# A nanobody interface with carbon monoxide dehydrogenase subunit G

The target was carbon monoxide dehydrogenase subunit G from Sulfuracidifex, possibly a single domain of the protein. Its binding site comprised a helix, an adjacent pair of strands and the loops around them. All structures and outcomes described here were computed predictions, and none was tested in the laboratory.

Target sequence: MELQGEEKIKDDTKLIEFLSKKENLICCIPGVVEKDGDKFLSKTKVGFISLELKGEIKDFQVDGNKFINVIEIQGAGMEITVKTTLEVEKMILKWKVEYQAEGGLAQSFKKIIDSQAEKVAKDIINCSLQKSGALS

Starting nanobody (VHH): EVQLVESGGGLVQAGGSLRLSCAASGFTVSRNVMTWYRQAPGKEREWVAAIIPSGITNYADSVKGRFTISRDNSKNTVYLQMNSLKPEDTAVYYCNVYIFRNSRLVSEYWGQGTQVTVSS

The two are predicted to dock like this:
């Protein structure tokens, strides 16, 4: 599955500095209640179902104005891999999120997972823009 | 005590139809995630279809448009209507439940399975 978008921003440098720090990514993940290095525990709701999800940053690459991260998430009989690609240039943030969910519950909840994935991606982007001071 | 009893399997010619039933006891089907899986000889178990408490349904691509999962809450029973059957649908079909309590996943149970054989 793939989601993508663009956001107008007011400060390339502030956003690049913010996105260059791994801890800033974790701070913008919704529902994080514990963290330890690259690992975190998130509690979230999907409709009326409460989920405890263990996440880990498996890859975090910074190349000037380009950023790639890979997060693996496990819980509720599911395994989810999320790859995020970001590019900051000329007052525009371009983002792409690719994810794959496996396990019986992932397929059973496919319509809900796809809807929540879009919401979570946008929430992380907005959090990053707000906390960096780059929101236009 | 959780129990799942599948029935309705059998031998059918290609293009035919079958309706599988899964009678549940020890839990309420409408409050849990009910799932059909199948396993063909020499293959891994494959997810087929699911219905969640809200009534939302999902299907494997190989069965979309041919299979329909449904439930009858008064009989605490889940169904799989299988239409336009193909030889590649030949498998043991299993009913599965993912039990949720207080909106949390707590357990998973399987039925014993029912054989579906589709001849050409």
């Amino acid at each position: 599955m793939e989601l993508q978008g663009e956001e107008k921003i007011k400060d390339d440098t502030k956003l690049i500095e913010f996105l260059s720090k791994k801890e800033n990514l974790i701070c913008c993940i919704p529902g994080v209640v514990e963290k330890d290095g690259d690992k975190f525990l998130s509690k979230t709701k999907v409709g009326f179902i409460s989920l405890e999800l263990k996440g880990e940053i498996k890859d975090f690459q910074v190349d000037g104005n380009k950023f790639i991260n890979v997060i693996e998430i496990q819980g509720a009989g599911m395994e989810i891999t999320v790859k995020t690609t970001l590019e900051v240039e000329k007052m525009i943030l371009k983002w792409k999120v690719e994810y794959q969910a496996e396990g019986g519950l992932a397929q059973s909840f496919k319509k809900i997972i796809d809807s929540q994935a879009e919401k979570v991606a946008k929430d992380i982007i907005n959090c990053s823009l707000q906390k960096s001071g780059a929101l236009s | 005590e959780v129990q799942l009893v599948e029935s309705g399997g059998g031998l059918v010619q290609a293009g035919g139809s079958l309706r599988l039933s899964c009678a549940a006891s020890g839990f309420t089907v409408s409050r849990n995630v009910m799932t059909w899986y199948r396993q063909a000889p020499g293959k891994e178990r494959e997810w087929v279809a699911a219905i969640i408490p809200s009534g939302i349904t999902n299907y494997a691509d190989s069965v979309k448009g041919r299979f329909t999962i449904s439930r009858d809450n008064s009989k605490n029973t889940v169904y799989l209507q299988m239409n336009s059957l193909k030889p590649e649908d030949t498998a043991v079909y299993y009913c599965n439940v993912y039990i949720f309590r207080n909106s949390r996943l707590v357990s998973e149970y399987w039925g014993q399975g029912t054989q579906v054989t589709v001849s050409s």

Residues were numbered sequentially along each chain, not by an antibody scheme. At the start, the binder's CDR1 and CDR2 loops and framework Trp47 lay against the target helix, from Leu105 to Ile112. CDR3 reached from that helix to target Ile49, Ser50, Glu52 and Ala76. Every mutation was in the binder, and each mutant was built on and compared with the current lead, initially the starting nanobody.

## Around the target helix

Thr35His replaced a CDR1 threonine that only grazed target Ser108. The mutant ranked worse than the starting nanobody and was dropped. It could not be placed reliably on the target, so its contacts were unknown, although the imidazole ring may have been too bulky for the space beside the helix.

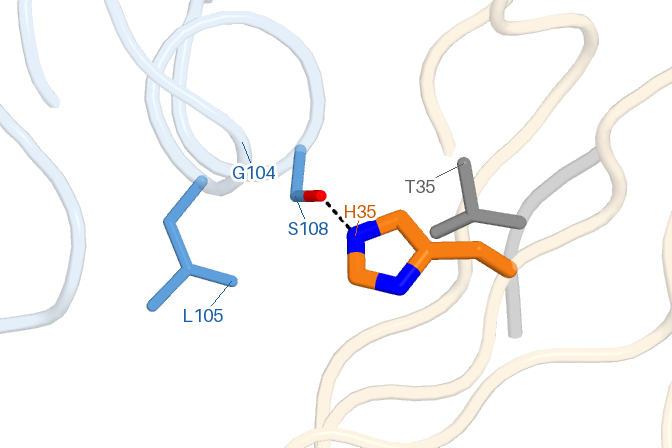
Thr35His near target Gly104, Leu105 and Ser108, with the old side chain in gray, the new one in orange and target residues in blue. In every panel, a dashed line is a polar contact in that particular model; the text goes by what most predictions agree on, which may be fewer bonds.

Phe100Val shortened a CDR3 residue whose ring rested on target Ile49, Leu105 and Phe109. Predicted affinity was lower, and phenylalanine stayed. No dependable binding mode emerged. Valine is also hydrophobic, but it probably lacked the reach to span the patch between strand and helix.

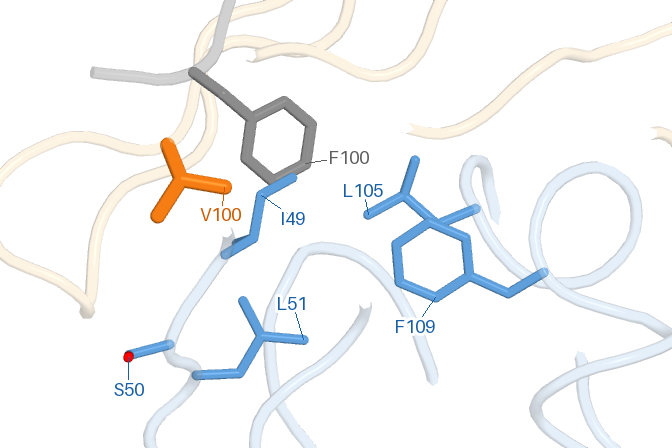
Phe100Val beside target Ile49, Leu51, Leu105 and Phe109.

Ser54Asn changed a CDR2 serine that had no consistent contact with the target. The modelled interface improved, and this mutant became the current lead. Asn54 lightly brushed target Val46, Gly47 and Ile112. The longer side chain may have extended the rim of the interface, though such faint contacts offered only a partial explanation.

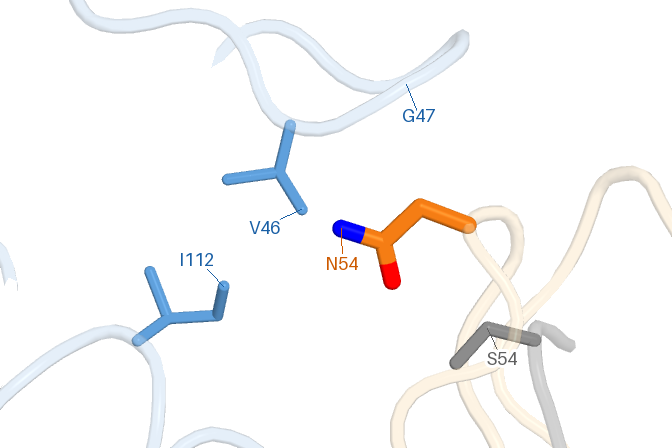
Ser54Asn with target Val46, Gly47 and Ile112.

## The target strand and its adjoining loop

Arg104Lys exchanged the CDR3 arginine that formed a salt bridge with target Glu52. The ranking was essentially unchanged, and arginine was retained. Lys104 made only marginal contact with Glu52, while binder Asn58 gained packing against target Lys110. The preserved positive charge, or the added contact, may have made up for the lost bridge.

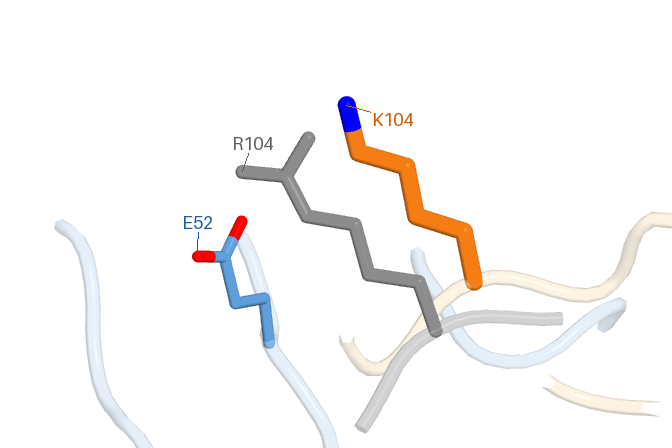
Arg104Lys opposite target Glu52.

Ser103Gly removed a CDR3 side chain that lay against target Ser50. This mutant scored far above the current lead and replaced it. Gly103 formed a backbone-to-backbone hydrogen bond with target Glu52. Binder Asn54 gained packing against target Val46, as did binder Leu105 against the target's own Leu105, while binder Arg31 eased away from target Phe48. Glycine allows backbone angles that other residues disfavor, which plausibly let the loop settle along the strand.

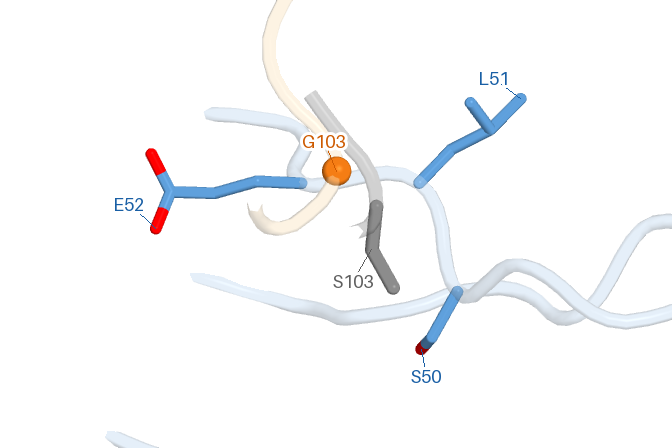
Ser103Gly alongside target Ser50, Leu51 and Glu52.

Arg31Val altered a CDR1 residue that now only skimmed target Phe48 and Ile49. Predicted affinity stayed about the same, and the mutation was not adopted. Val31 kept a faint contact with Ile49, suggesting that this peripheral position contributed little with either side chain.

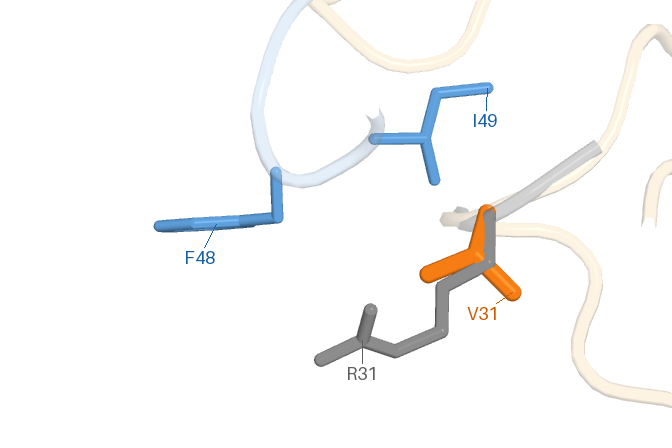
Arg31Val near target Phe48 and Ile49.

Gly103Asp put an acidic side chain on the residue whose backbone paired with target Glu52. The modelled interface deteriorated sharply, so glycine remained. Asp103 touched and hydrogen-bonded to target Ser50, but the backbone bond was gone. Binder Asn54, Arg104 and Leu105 also lost their packing against target Val46, Glu52 and Leu105, respectively. The side chain appeared to disturb how the loop was seated.

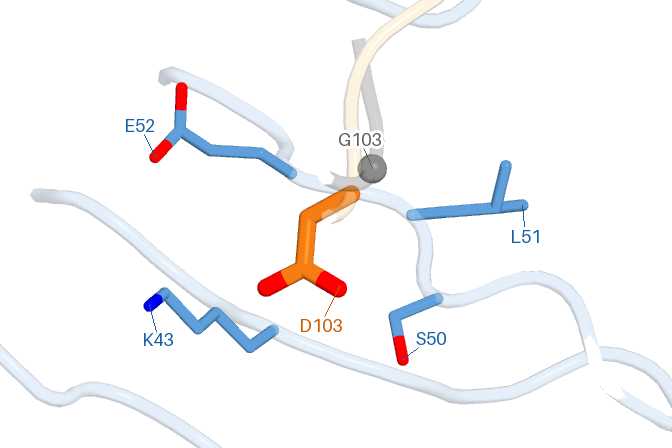
Gly103Asp with target Lys43, Ser50, Leu51 and Glu52.

## Contacts across the helix and strands

Thr35Val/Ile56Pro changed both the CDR1 threonine at the edge of target Ser108 and a CDR2 isoleucine packed against target Lys111 and Ile112. By the model, the mutant was far less likely to bind, and it was discarded. No reliable complex was obtained. Proline could have distorted CDR2 and removed its packing on the helix, but neither mutation was examined alone.

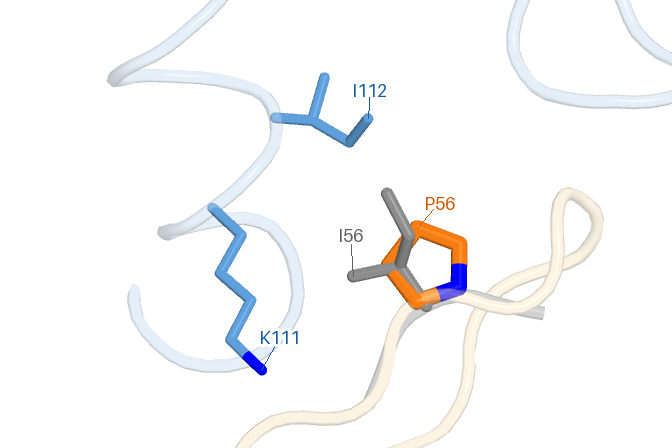
Ile56Pro, superimposed on the earlier design's pose, near target Lys111 and Ile112.

Gly103Ile introduced a branched hydrophobic residue at the backbone contact with target Glu52. It ranked far worse than the current lead. Ile103 kept the backbone bond and contacted target Lys43, Ser50, Leu51 and Glu52, and the binder gained contacts elsewhere with target Ser108 and Ala76. However, binder Asn54, Phe100 and Leu105 each lost a packing contact. Accommodating the side chain may have shifted the whole binder into a poorer fit.

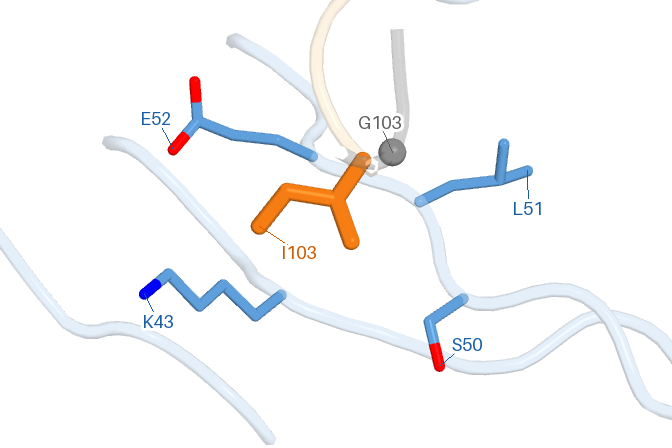
Gly103Ile against target Lys43, Ser50, Leu51 and Glu52.

Pro53Ser/Arg104Glu replaced a CDR2 proline resting on target Val46 and Ile49, along with the arginine paired with target Glu52. Predicted affinity was much lower, and neither mutation was kept. Ser53 still touched Ile49 and hydrogen-bonded to the backbone of target Val46 and Phe48, while Glu104 placed a negative charge close to Glu52. Repulsion was a likely cause, although a cost from losing the proline could not be excluded.

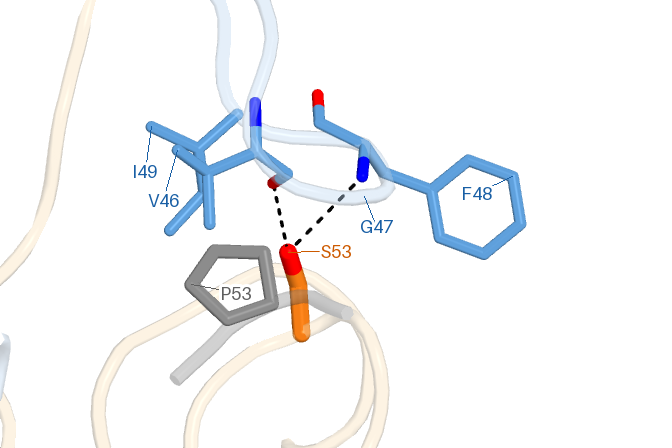
Pro53Ser beside target Val46, Gly47, Phe48 and Ile49.

Pro53Met/Asn58Glu changed the same proline and a CDR2 asparagine that touched target Lys111 and hydrogen-bonded to the backbone of target Ser108. The mutant scored above the current lead, and both mutations were carried forward. Met53 kept the contacts with target Val46 and Ile49 and added Phe109. Glu58 lay against target Ser108, Lys110 and Lys111, bonding to the backbone of the last. Methionine may have filled the hydrophobic patch more fully, and glutamate may have suited the nearby lysines, but their contributions could not be separated.

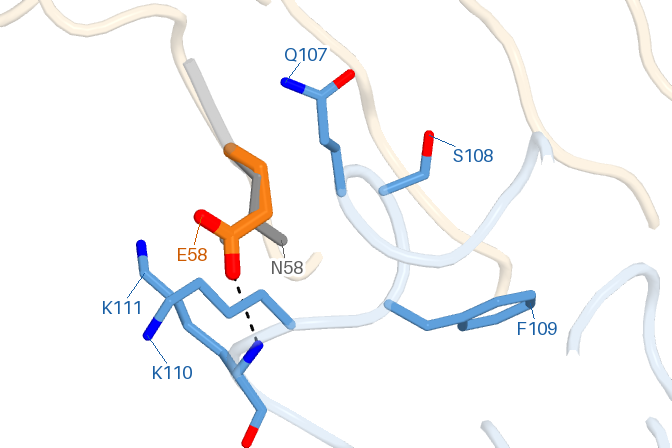
Asn58Glu with target residues Gln107 through Lys111.

## CDR3 between strand and helix

Arg104Gly removed the side chain that packed and formed a salt bridge with target Glu52. The mutant scored far below the current lead. Gly104 merely grazed target Ala76, binder Gly103 lost its backbone bond, and binder Arg31 lost its packing against target Ile49. New contacts from binder Tyr98 and Val106 did not compensate. Given that lysine had been tolerated, a long, positive side chain probably helped hold CDR3 against the strand.

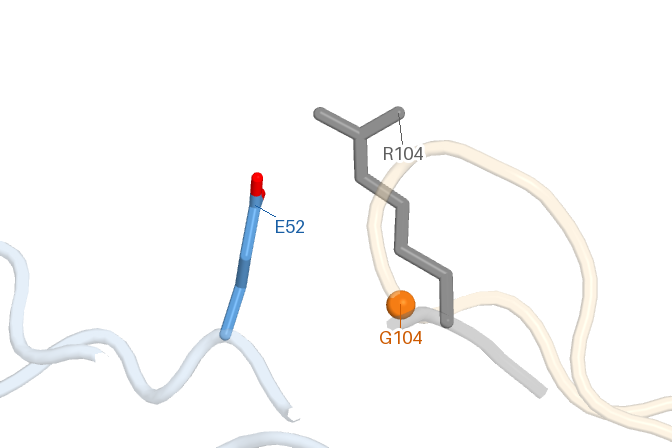
Arg104Gly opposite target Glu52.

Gly103Asp was made again, now alongside Met53 and Glu58, at the glycine bonded to target Glu52. Predicted affinity fell steeply, and the current lead stood. This time Asp103 preserved the backbone bond and packed against target Ser50, Leu51 and Glu52, but binder Ile52, Met53 and Asn54 all lost their packing against target Val46. Bulk in CDR3 thus seemed to pull CDR2 out of position.

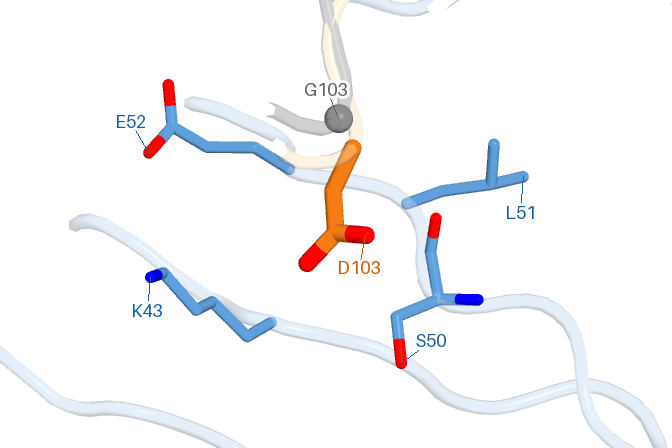
Gly103Asp near target Lys43 and residues Ser50 through Glu52.

Phe100Tyr added a hydroxyl to the ring that now contacted target Leu51, Ala76, Leu105 and Phe109. The two designs ranked about equally, so phenylalanine was kept. Tyr100 gained a hydrogen bond to the backbone of Ala76 but no longer packed against target Leu105, and binder Ile52 lost its contact with target Val46. The polar gain and the packing losses may have roughly cancelled.

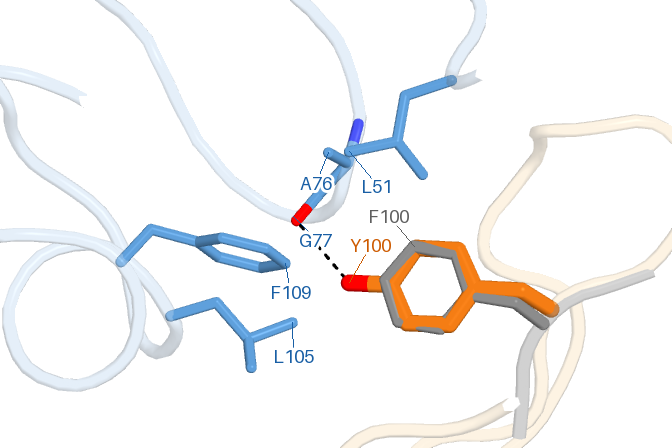
Phe100Tyr among target Leu51, Ala76, Gly77, Leu105 and Phe109.

Tyr98Asn/Gly103Arg replaced a CDR3 tyrosine lying on target Leu105 and the glycine paired with target Glu52. The modelled interface deteriorated greatly, and the pair was rejected. Asn98 still touched target Leu105. Arg103 kept the backbone bond and packed along the strand, but brought a positive charge near target Lys43. Binder contacts with target Val46 and Ile49 were lost elsewhere. Either the arginine or the missing aromatic ring could have contributed.

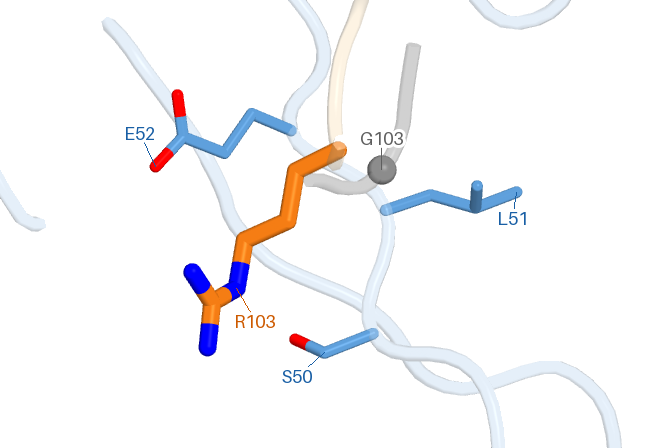
Gly103Arg alongside target Ser50, Leu51 and Glu52.

## The CDR2 face and the strand edge

Ile52Asn placed a polar amide at a CDR2 position surrounded by target Val46, Ser108, Phe109 and Ile112. The model rated this mutant far less likely to bind, and isoleucine stayed. Its placement on the target was too uncertain to assign contacts. Burying an amide without hydrogen-bond partners is costly, which probably made asparagine a poor match for this largely nonpolar patch.

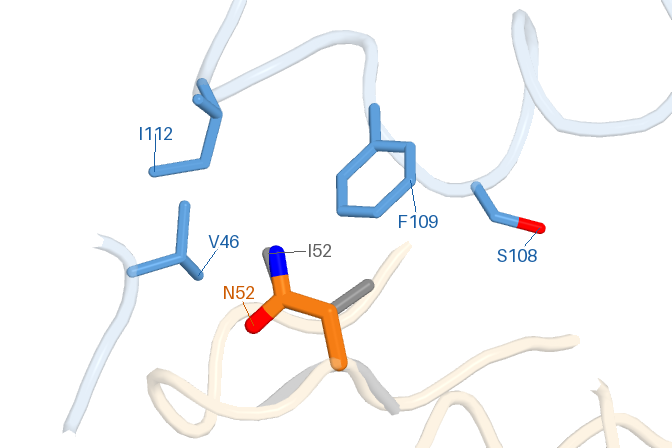
Ile52Asn, superimposed on the earlier design's pose, with target Val46, Ser108, Phe109 and Ile112.

Gly103Arg was next introduced alone at the backbone contact with target Glu52. It ranked worse than the current lead and was set aside. Arg103 retained the bond and packed against target Lys43, Ser50, Leu51 and Glu52, with its charge close to that of Lys43. Repulsion may have contributed, but acidic, hydrophobic and small polar residues had also ranked below glycine, pointing to a steric or conformational preference. The larger drop in the double mutant suggested that Tyr98Asn had carried a cost of its own.

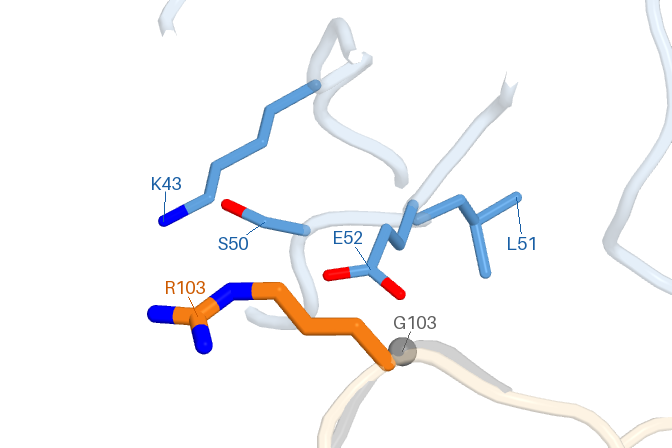
Gly103Arg with target Lys43, Ser50, Leu51 and Glu52.

Glu58Asp shortened the CDR2 residue that contacted target Ser108, Lys110 and Lys111 and bonded to the Lys111 backbone. Predicted affinity was little changed, and glutamate was retained. Asp58 kept only the packing against Lys111. The contacts did not explain this tolerance, though the shared negative charge may have mattered more than reach.

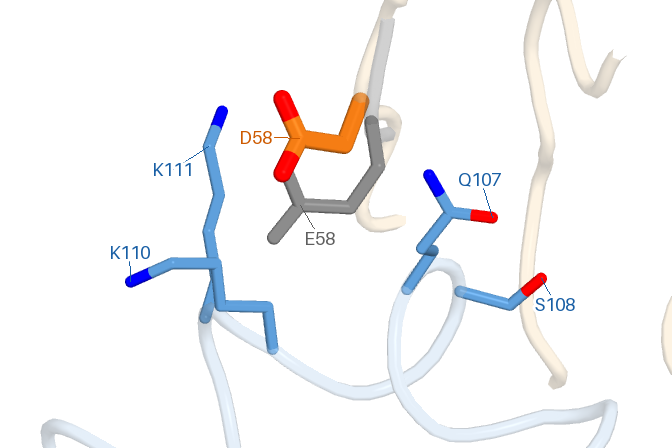
Glu58Asp near target Gln107, Ser108, Lys110 and Lys111.

## The complete interface

The best design was Pro53Met/Ser54Asn/Asn58Glu/Ser103Gly. It ranked far better than the starting nanobody, and its interface was predicted with confidence.

Final sequence: EVQLVESGGGLVQAGGSLRLSCAASGFTVSRNVMTWYRQAPGKEREWVAAIIMNGITEYADSVKGRFTISRDNSKNTVYLQMNSLKPEDTAVYYCNVYIFRNGRLVSEYWGQGTQVTVSS

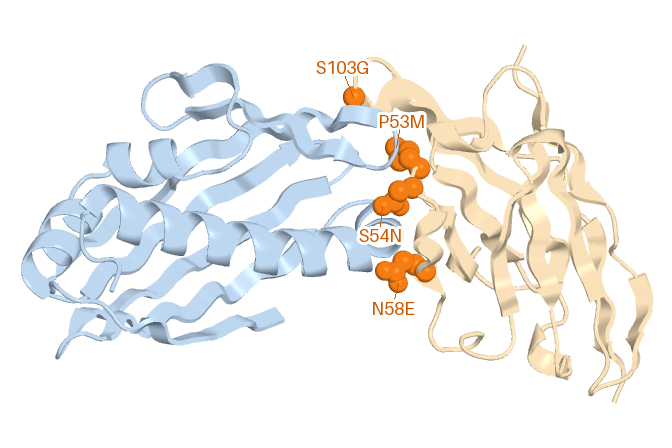
The final complex, with the target in pale blue, the binder in pale orange and the side chains that differ from the start as orange spheres.

The predictions favored a binder that covered the target's hydrophobic surface at Val46, Ile49, Leu51, Leu105, Phe109 and Ile112. Binder Ile52 and an aromatic ring at position 100, either phenylalanine or tyrosine, were central to that coverage. Binder Met53 and Glu58 were favored as a pair, with either acidic residue acceptable at position 58 beside the target's lysines. At the binder's rim, Asn54 was preferred to serine, whereas position 31 accepted arginine or valine.

Along the target strand, the predictions favored glycine at binder position 103, with its backbone bonded to target Glu52, followed by arginine or lysine at 104. They disfavored every side chain tried at 103, even those that added contacts, as well as loss of the positive charge at 104, valine at 100, asparagine at 52 and histidine at 35.